# Side-chain recognition between a nanobody and a GIY-YIG domain-containing protein

Target, a GIY-YIG domain-containing protein: MRYSYVYILTNEINTVLYIGVTDNLIKRIYQHKMKVVSGFTSKYNVNKLVYYEIYEDIIEAIKREKQLKNWHREWKINLIKRNNPDFNDLHDSLL

Starting nanobody binder, numbered sequentially along its chain: DVQLQASGGGSVQAGGSLRLSCVASQNFFGGPLMGWYRQVPGSQRERVALIGLVTIKYAGSVEGRFTISRDNAKNSIYLQMNNLKPEDSAVYYCRAGLLRDYWGQGTQVTVSS

This is the structural model for those sequences.
């Protein structure tokens, strides 16, 4: 099954949030951590995976990404805390 | 490796209820797409219900009668099956979709008329 993923990255001290979507979560997170992707996340060291959602339909994933980008910061923080209150890096749990 | 343990199957009369449970061996922080599938011998598995963090979907044949739910603290999903019919008889499998699909062993549901 090919999945699409909506994810949230943060920096080490959990002060900056980045929302993304991808069809290859492991590769995309690795690219962020290695700073292969230039831009916001490489500039501010935003590479800790703290949240993700899985979709079978890329269109649903894109709609969710846009929704989350429009949310207030507090709502995104609460979303993360429901299941990852310590803001653990989830990357290792995917391996 | 992720392991899924399904339970709660059994025999009931038509109109009865059963509740299936599926426990995952590790904490996914609520990430996987979880679901229930069923299979009768000689047929393909059919999706019965799907639950993600924000997504819930049902097969039309069970909508209104079955309810999927998720307890992330217990790494579990449930399928509450009400108003069971003989055509609901099948082996029920739980599935977790993450980077790949993980399947539990089946649990037999038998509904007698």

All structures and binding effects described here came from computation, not experiment.

## 1. Positions 29 and 33

The first mutant had tyrosine in place of Phe29 and histidine in place of Leu33, both in the binder's CDR1 loop. Phe29 had rested on target Leu90, and Leu33 against target Tyr3, Ile54, Tyr55 and Glu56.

Per the model, the pair probably lowered affinity, and the starting design stayed. The mutant could not be placed reliably on the target. Both replacements added polarity at largely hydrophobic contacts, so either may have been responsible.

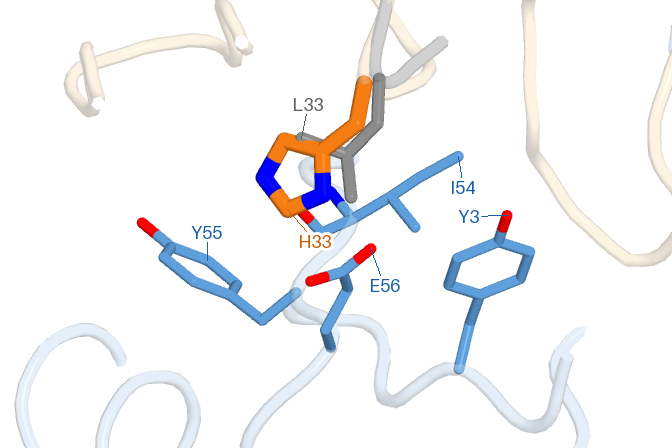
Histidine in place of Leu33, laid onto the earlier design's pose, with the old side chain gray, the new one orange and target Tyr3, Ile54, Tyr55 and Glu56 blue. The close-ups each come from a single predicted structure, whose polar contacts are dashed; the text goes by what most predictions agree on, which may be fewer bonds.

## 2. Positions 32 and 33

Serine took the place of Pro32, which had grazed target Ile54, and tryptophan that of the closely engaged Leu33.

Carrying both, the binder was predicted to be impaired, and neither was kept. No dependable binding geometry emerged. The large indole may have crowded leucine's site, or losing proline may have loosened the loop.

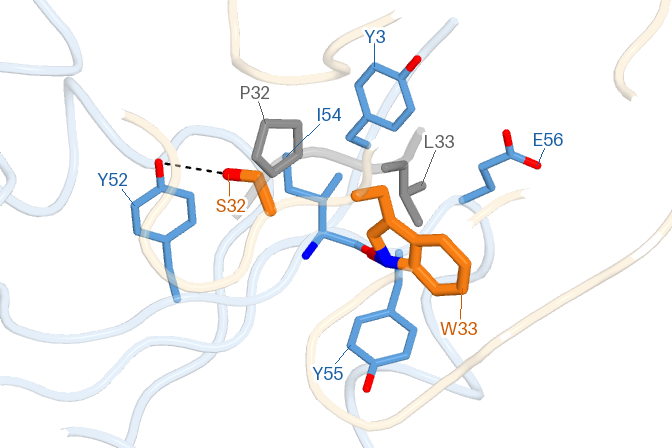
Tryptophan in place of Leu33 and serine in place of Pro32, with target Tyr3, Tyr52, Ile54, Tyr55 and Glu56.

## 3. Position 31

This mutant had only serine in place of Gly31, which had lain at the edge of target Tyr52 and Ile54.

With serine, the binder was expected to bind less tightly, so glycine stayed. Its position on the target became uncertain. A hydroxyl may be poorly accommodated so near these hydrophobic side chains.

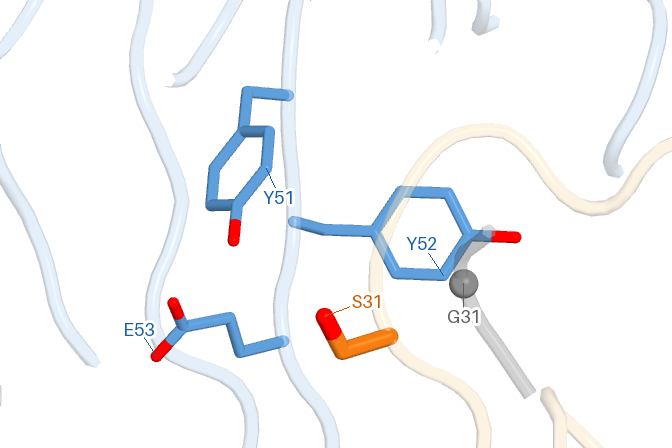
Serine in place of Gly31, with target Tyr51, Tyr52 and Glu53.

## 4. Positions 50 and 54

In CDR2, phenylalanine replaced Leu50 and aspartate replaced Val54. Leu50 had brushed target Glu56, and Val54 target Glu53, Tyr55 and Arg64.

Following these replacements, modelled binding weakened, and both were dropped. No trustworthy complex was obtained. Aspartate may have been repelled by target Glu53 despite the nearby arginine, though phenylalanine's bulk was also a possible cause.

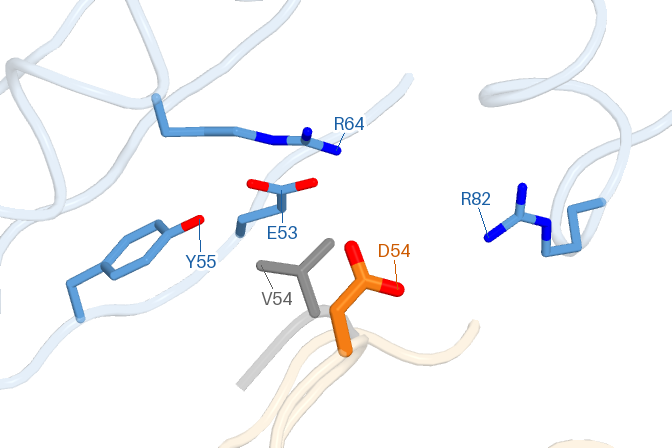
Aspartate in place of Val54, with target Glu53, Tyr55, Arg64 and Arg82.

## 5. Positions 28 and 32

The binder received tyrosine in place of Phe28 and leucine in place of Pro32. The old residues had only skimmed target Tyr52 and Ile54, respectively.

The computed effect was favorable, and this mutant became the best design so far. Tyr28 lay against target Tyr52, Asn83 and Leu90, while Leu32 still only grazed Ile54. A ring with a polar tip plausibly suited that mixed surface, although leucine might have helped by reshaping the loop.

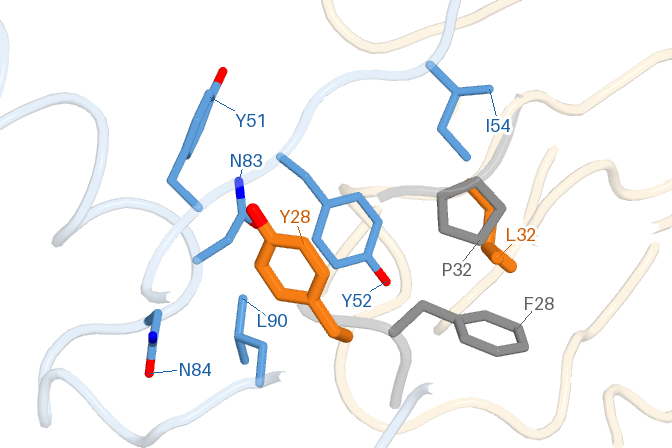
Tyrosine in place of Phe28 and leucine in place of Pro32, with target Tyr51, Tyr52, Ile54, Asn83, Asn84 and Leu90.

## 6. Positions 28 and 57

Phenylalanine returned in place of Tyr28, which had those new contacts, and tyrosine replaced Lys57, which had formed a salt bridge with target Glu60.

The model indicated a large fall in affinity, and the mutant was discarded. It found no well-defined seat on the target. Tyrosine could not supply lysine's positive charge, a likely cost, but the hydroxyl at position 28 had gone too.

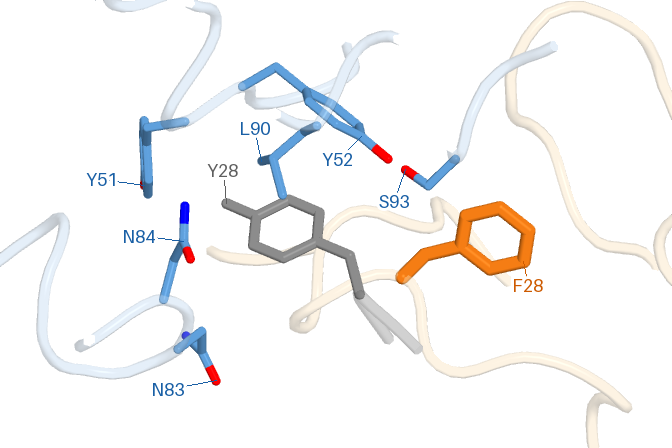
Phenylalanine in place of Tyr28, with target Tyr51, Tyr52, Asn83, Asn84, Leu90 and Ser93.

## 7. Position 97

In CDR3, alanine stood in place of Gly97, which had made glancing contact with target Tyr3 and Ile54.

Carrying alanine, the binder improved in predicted binding and became the best design so far. The new methyl group met target Tyr3, probably filling a small gap and perhaps steadying the loop. Elsewhere, binder Phe29 settled onto target Leu90 as Tyr28 drew back from Tyr52, Asn83 and Leu90.

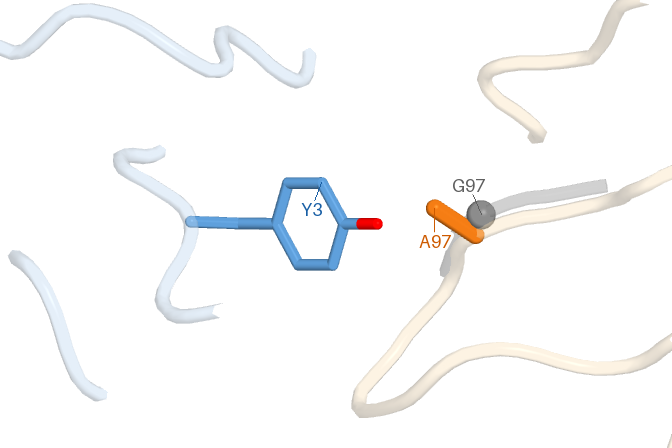
Alanine in place of Gly97, with target Tyr3.

## 8. Positions 50 and 98

Methionine replaced Leu50, at the fringe of target Glu56, and isoleucine replaced Leu98. Leu98 had nestled against target Tyr52 and Leu94 while its backbone hydrogen-bonded to Tyr5.

This mutant was expected to bind less tightly than the best design so far and was set aside. Met50 reached Glu56. Ile98 kept the backbone bond but lost the side-chain packing, perhaps because isoleucine branches nearer the backbone. Binder Tyr28 regained target Tyr52 and Asn83, but the Phe29 contact, Arg95's salt bridge to target Glu56 and Asn72's hydrogen bond to target Asn83 disappeared.

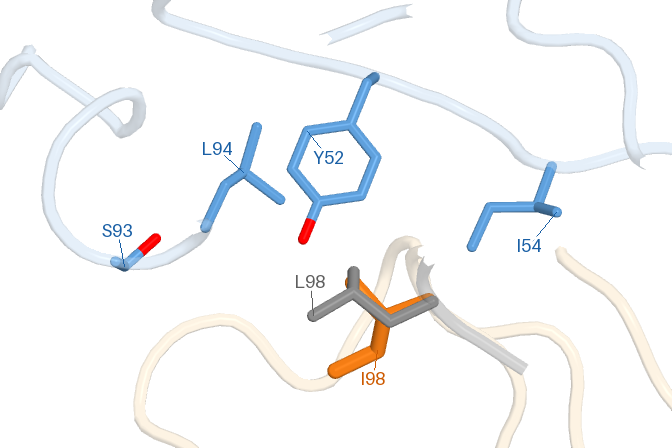
Isoleucine in place of Leu98, with target Tyr52, Ile54, Ser93 and Leu94.

## 9. Positions 28 and 32

Methionines stood in place of Tyr28, by then only brushing target Tyr52 and Ser93, and Leu32, which grazed target Ile54.

After this change, predicted binding was weaker, and neither methionine was retained. Met28 held no lasting contact, Met32 skimmed Tyr52 and Ile54, and binder Leu33 and Leu53 slipped from target Tyr3 and Glu53, respectively. The flexible chains may have supported the loop less well.

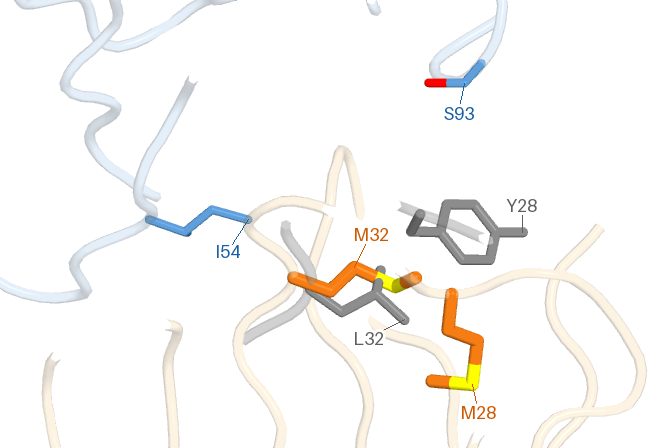
Methionines in place of Tyr28 and Leu32, with target Ile54 and Ser93.

## 10. Positions 32 and 95

Phenylalanine replaced Leu32, marginal to target Ile54, and tyrosine replaced Arg95, which had hydrogen-bonded to target Tyr3 and paired with Glu56.

The computed effect was strongly unfavorable, leaving the best design so far unchanged. Phe32 remained peripheral, and Tyr95 preserved the hydrogen bond but not the salt bridge. Removing a positive charge beside an acidic residue was a plausible cause, though it was not tested alone.

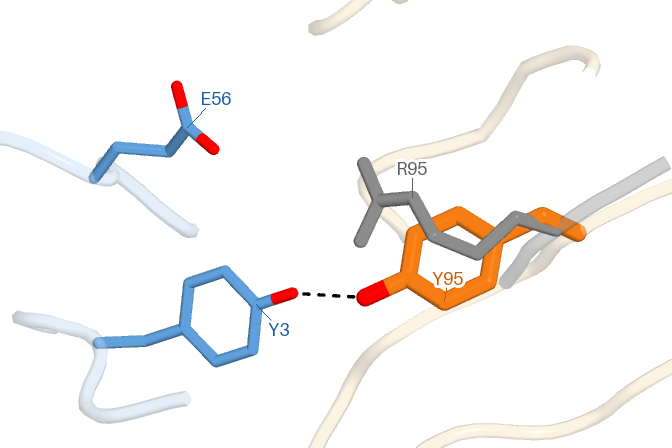
Tyrosine in place of Arg95, with target Tyr3 and Glu56.

## 11. Positions 31 and 53

This mutant had alanine in place of Gly31, bordering target Tyr52 and Ile54, and isoleucine in place of Leu53, which had leaned on target Tyr51 and Glu53.

Per the model, affinity probably changed little, and the pair was not adopted. Ala31 met Tyr52, whereas Ile53 kept only Glu53. Binder Tyr28 re-engaged as Phe29 and Asn72 let go, so gains and losses may have cancelled.

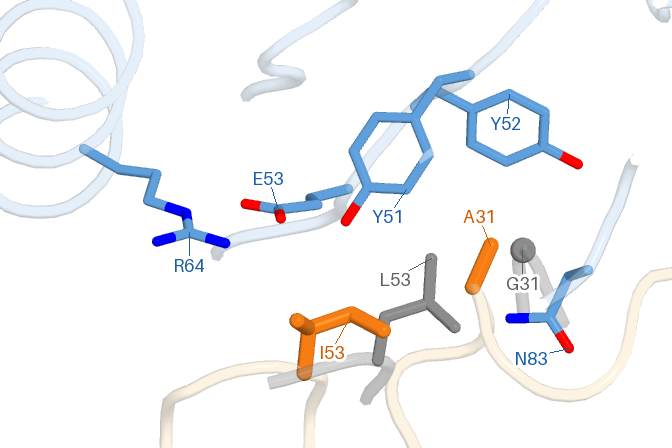
Isoleucine in place of Leu53 and alanine in place of Gly31, with target Tyr51, Tyr52, Glu53, Arg64 and Asn83.

## 12. Position 50

Methionine was tried alone in place of Leu50, which had scarcely reached target Glu56.

Predicted binding was essentially unchanged, and leucine stayed. Met50 lay closer against Glu56, but a nonpolar chain probably gained little from a charged neighbor. This suggested that the loss in mutant 8 came from Ile98 in that setting, or from the combination.

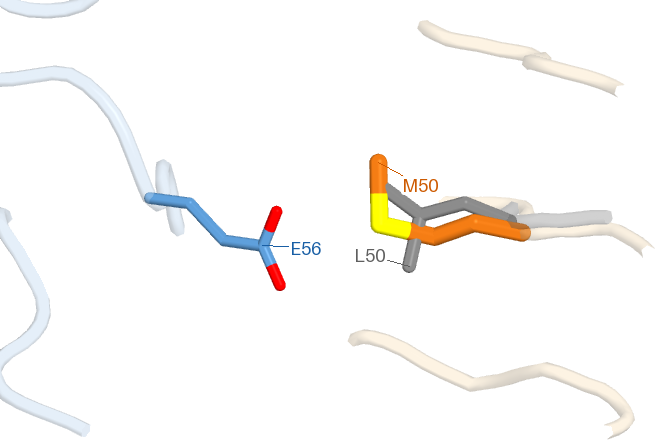
Methionine in place of Leu50, with target Glu56.

## 13. Positions 31 and 33

Asparagine replaced Gly31, next to target Tyr52 and Ile54, and tyrosine replaced Leu33, then seated on target Tyr3 and Ile54.

With both, the binder was expected to bind far less tightly, and they were abandoned. The model could not settle on a complex. The result echoed the earlier difficulties with a polar residue at 31 and rings at 33, without separating them.

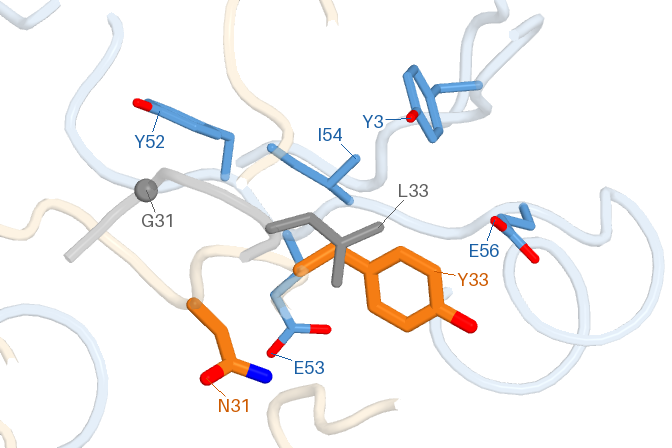
Tyrosine in place of Leu33 and asparagine in place of Gly31, with target Tyr3, Tyr52, Glu53, Ile54 and Glu56.

## 14. Positions 31 and 97

Leucines took the places of Gly31, beside target Tyr52 and Ile54, and Ala97, which rested on target Tyr3.

Following these replacements, modelled binding declined, and the smaller residues stayed. Leu31 reached target Tyr51, Tyr52 and Asn83, and Leu97 still met Tyr3. Binder Tyr28 found new partners, but Phe29, Leu33 and Asn72 each lost contact with a former one. The added bulk may have displaced established interactions.

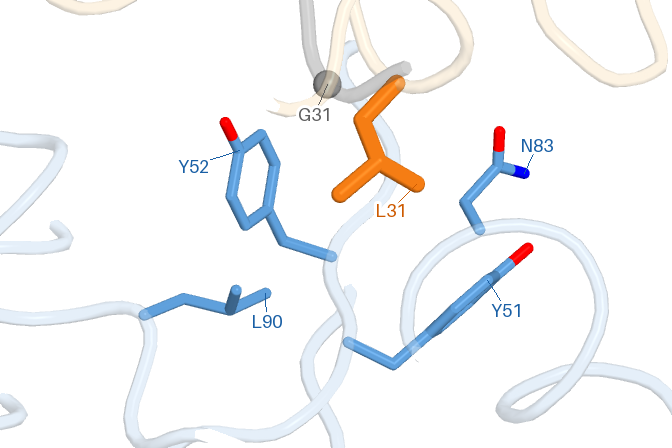
Leucine in place of Gly31, with target Tyr51, Tyr52, Asn83 and Leu90.

## 15. Positions 33 and 50

Phenylalanine replaced Leu33, against target Tyr3 and Ile54, and glutamine replaced Leu50, on the margin of target Glu56.

The computed effect was sharply unfavorable, and neither was carried forward. Yet Phe33 touched Tyr3, Ile54 and Glu56, and Gln50 hydrogen-bonded to Glu56. Binder Tyr28 gained contacts while Phe29, Leu53 and Asn72 lost some. These shifts did not readily explain so large a decline.

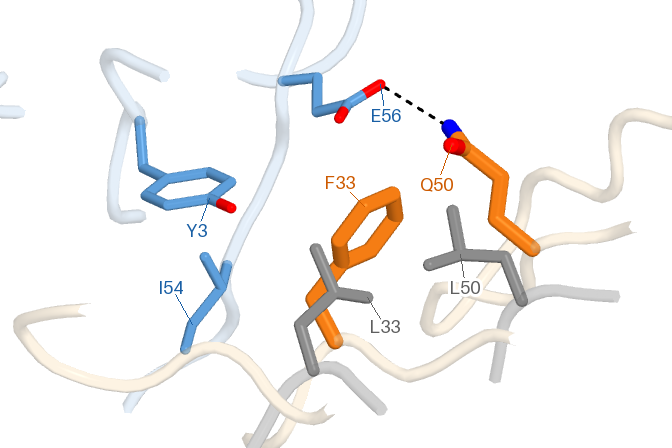
Phenylalanine in place of Leu33 and glutamine in place of Leu50, with target Tyr3, Ile54 and Glu56.

## 16. Positions 53 and 98

Alanine stood in place of Leu53, which had contacted target Tyr51 and Glu53. Isoleucine replaced Leu98, which had lain against target Tyr52 and Leu94 with a backbone bond to Tyr5.

Per the model, the pair probably raised affinity greatly, making this the best design so far. Ala53 kept Glu53, and Ile98 only the backbone bond. Binder Phe29 and Asn72 disengaged, but Tyr28 moved against target Tyr51 and Tyr52 and hydrogen-bonded to the latter's backbone. Trimming position 53 may have made room for this arrangement. Since Ile98 had also appeared in a weaker mutant and Ala53 was never tested alone, neither could be given sole credit.

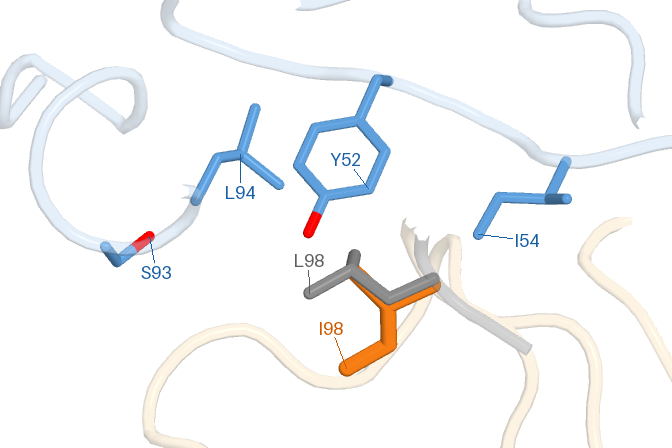
Isoleucine in place of Leu98, with target Tyr52, Ile54, Ser93 and Leu94.

## The best design

Mutant 16 was the best overall, with a confidently modelled interface and far stronger predicted binding than the start. It carried Tyr28, Leu32, Ala53, Ala97 and Ile98.

Final sequence: DVQLQASGGGSVQAGGSLRLSCVASQNYFGGLLMGWYRQVPGSQRERVALIGAVTIKYAGSVEGRFTISRDNAKNSIYLQMNNLKPEDSAVYYCRAAILRDYWGQGTQVTVSS

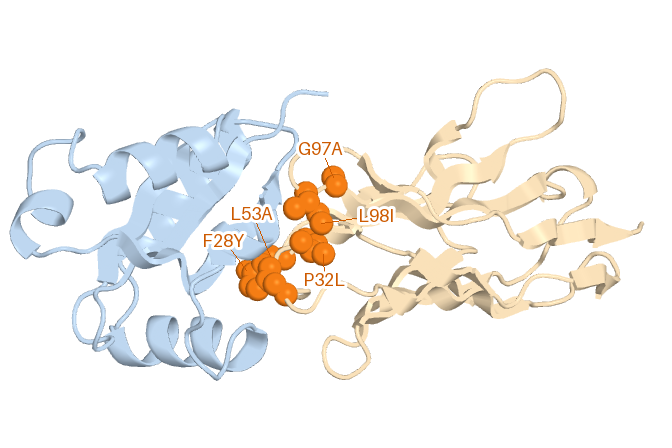
The whole final complex, with the target pale blue, the binder pale orange and side chains that differ from the start as orange spheres.

## What the predictions favored

The target's strand residues from Tyr51 to Tyr55 were central to the final interface. There the predictions favored tyrosine at binder position 28, spanning target Tyr51, Tyr52, Asn83 and Leu90, with leucine at 32 against Tyr52 and, alongside Ile98, alanine at 53. The backbones of binder Gly30 and Gly31 hydrogen-bonded to target Asn83 and Ile54, respectively.

Around target Tyr3, modest aliphatic side chains were preferred: leucine at binder position 33 and alanine at 97. Binder Arg95 and Asp101 hydrogen-bonded to that tyrosine, Ile98 held target Tyr5 through its backbone, and Leu99 covered target Tyr5, Ile26 and Leu94. The acidic target residues Glu56 and Glu60 were matched by positive charges on binder Arg47 and Lys57.

The predictions argued against rings at binder position 33, polar or bulky residues at 31, aspartate at 54, and tyrosine in place of Lys57 or Arg95, although most of this evidence came from paired replacements. They favored a close fit with complementary charges, and added contacts alone were no assurance of tighter predicted binding.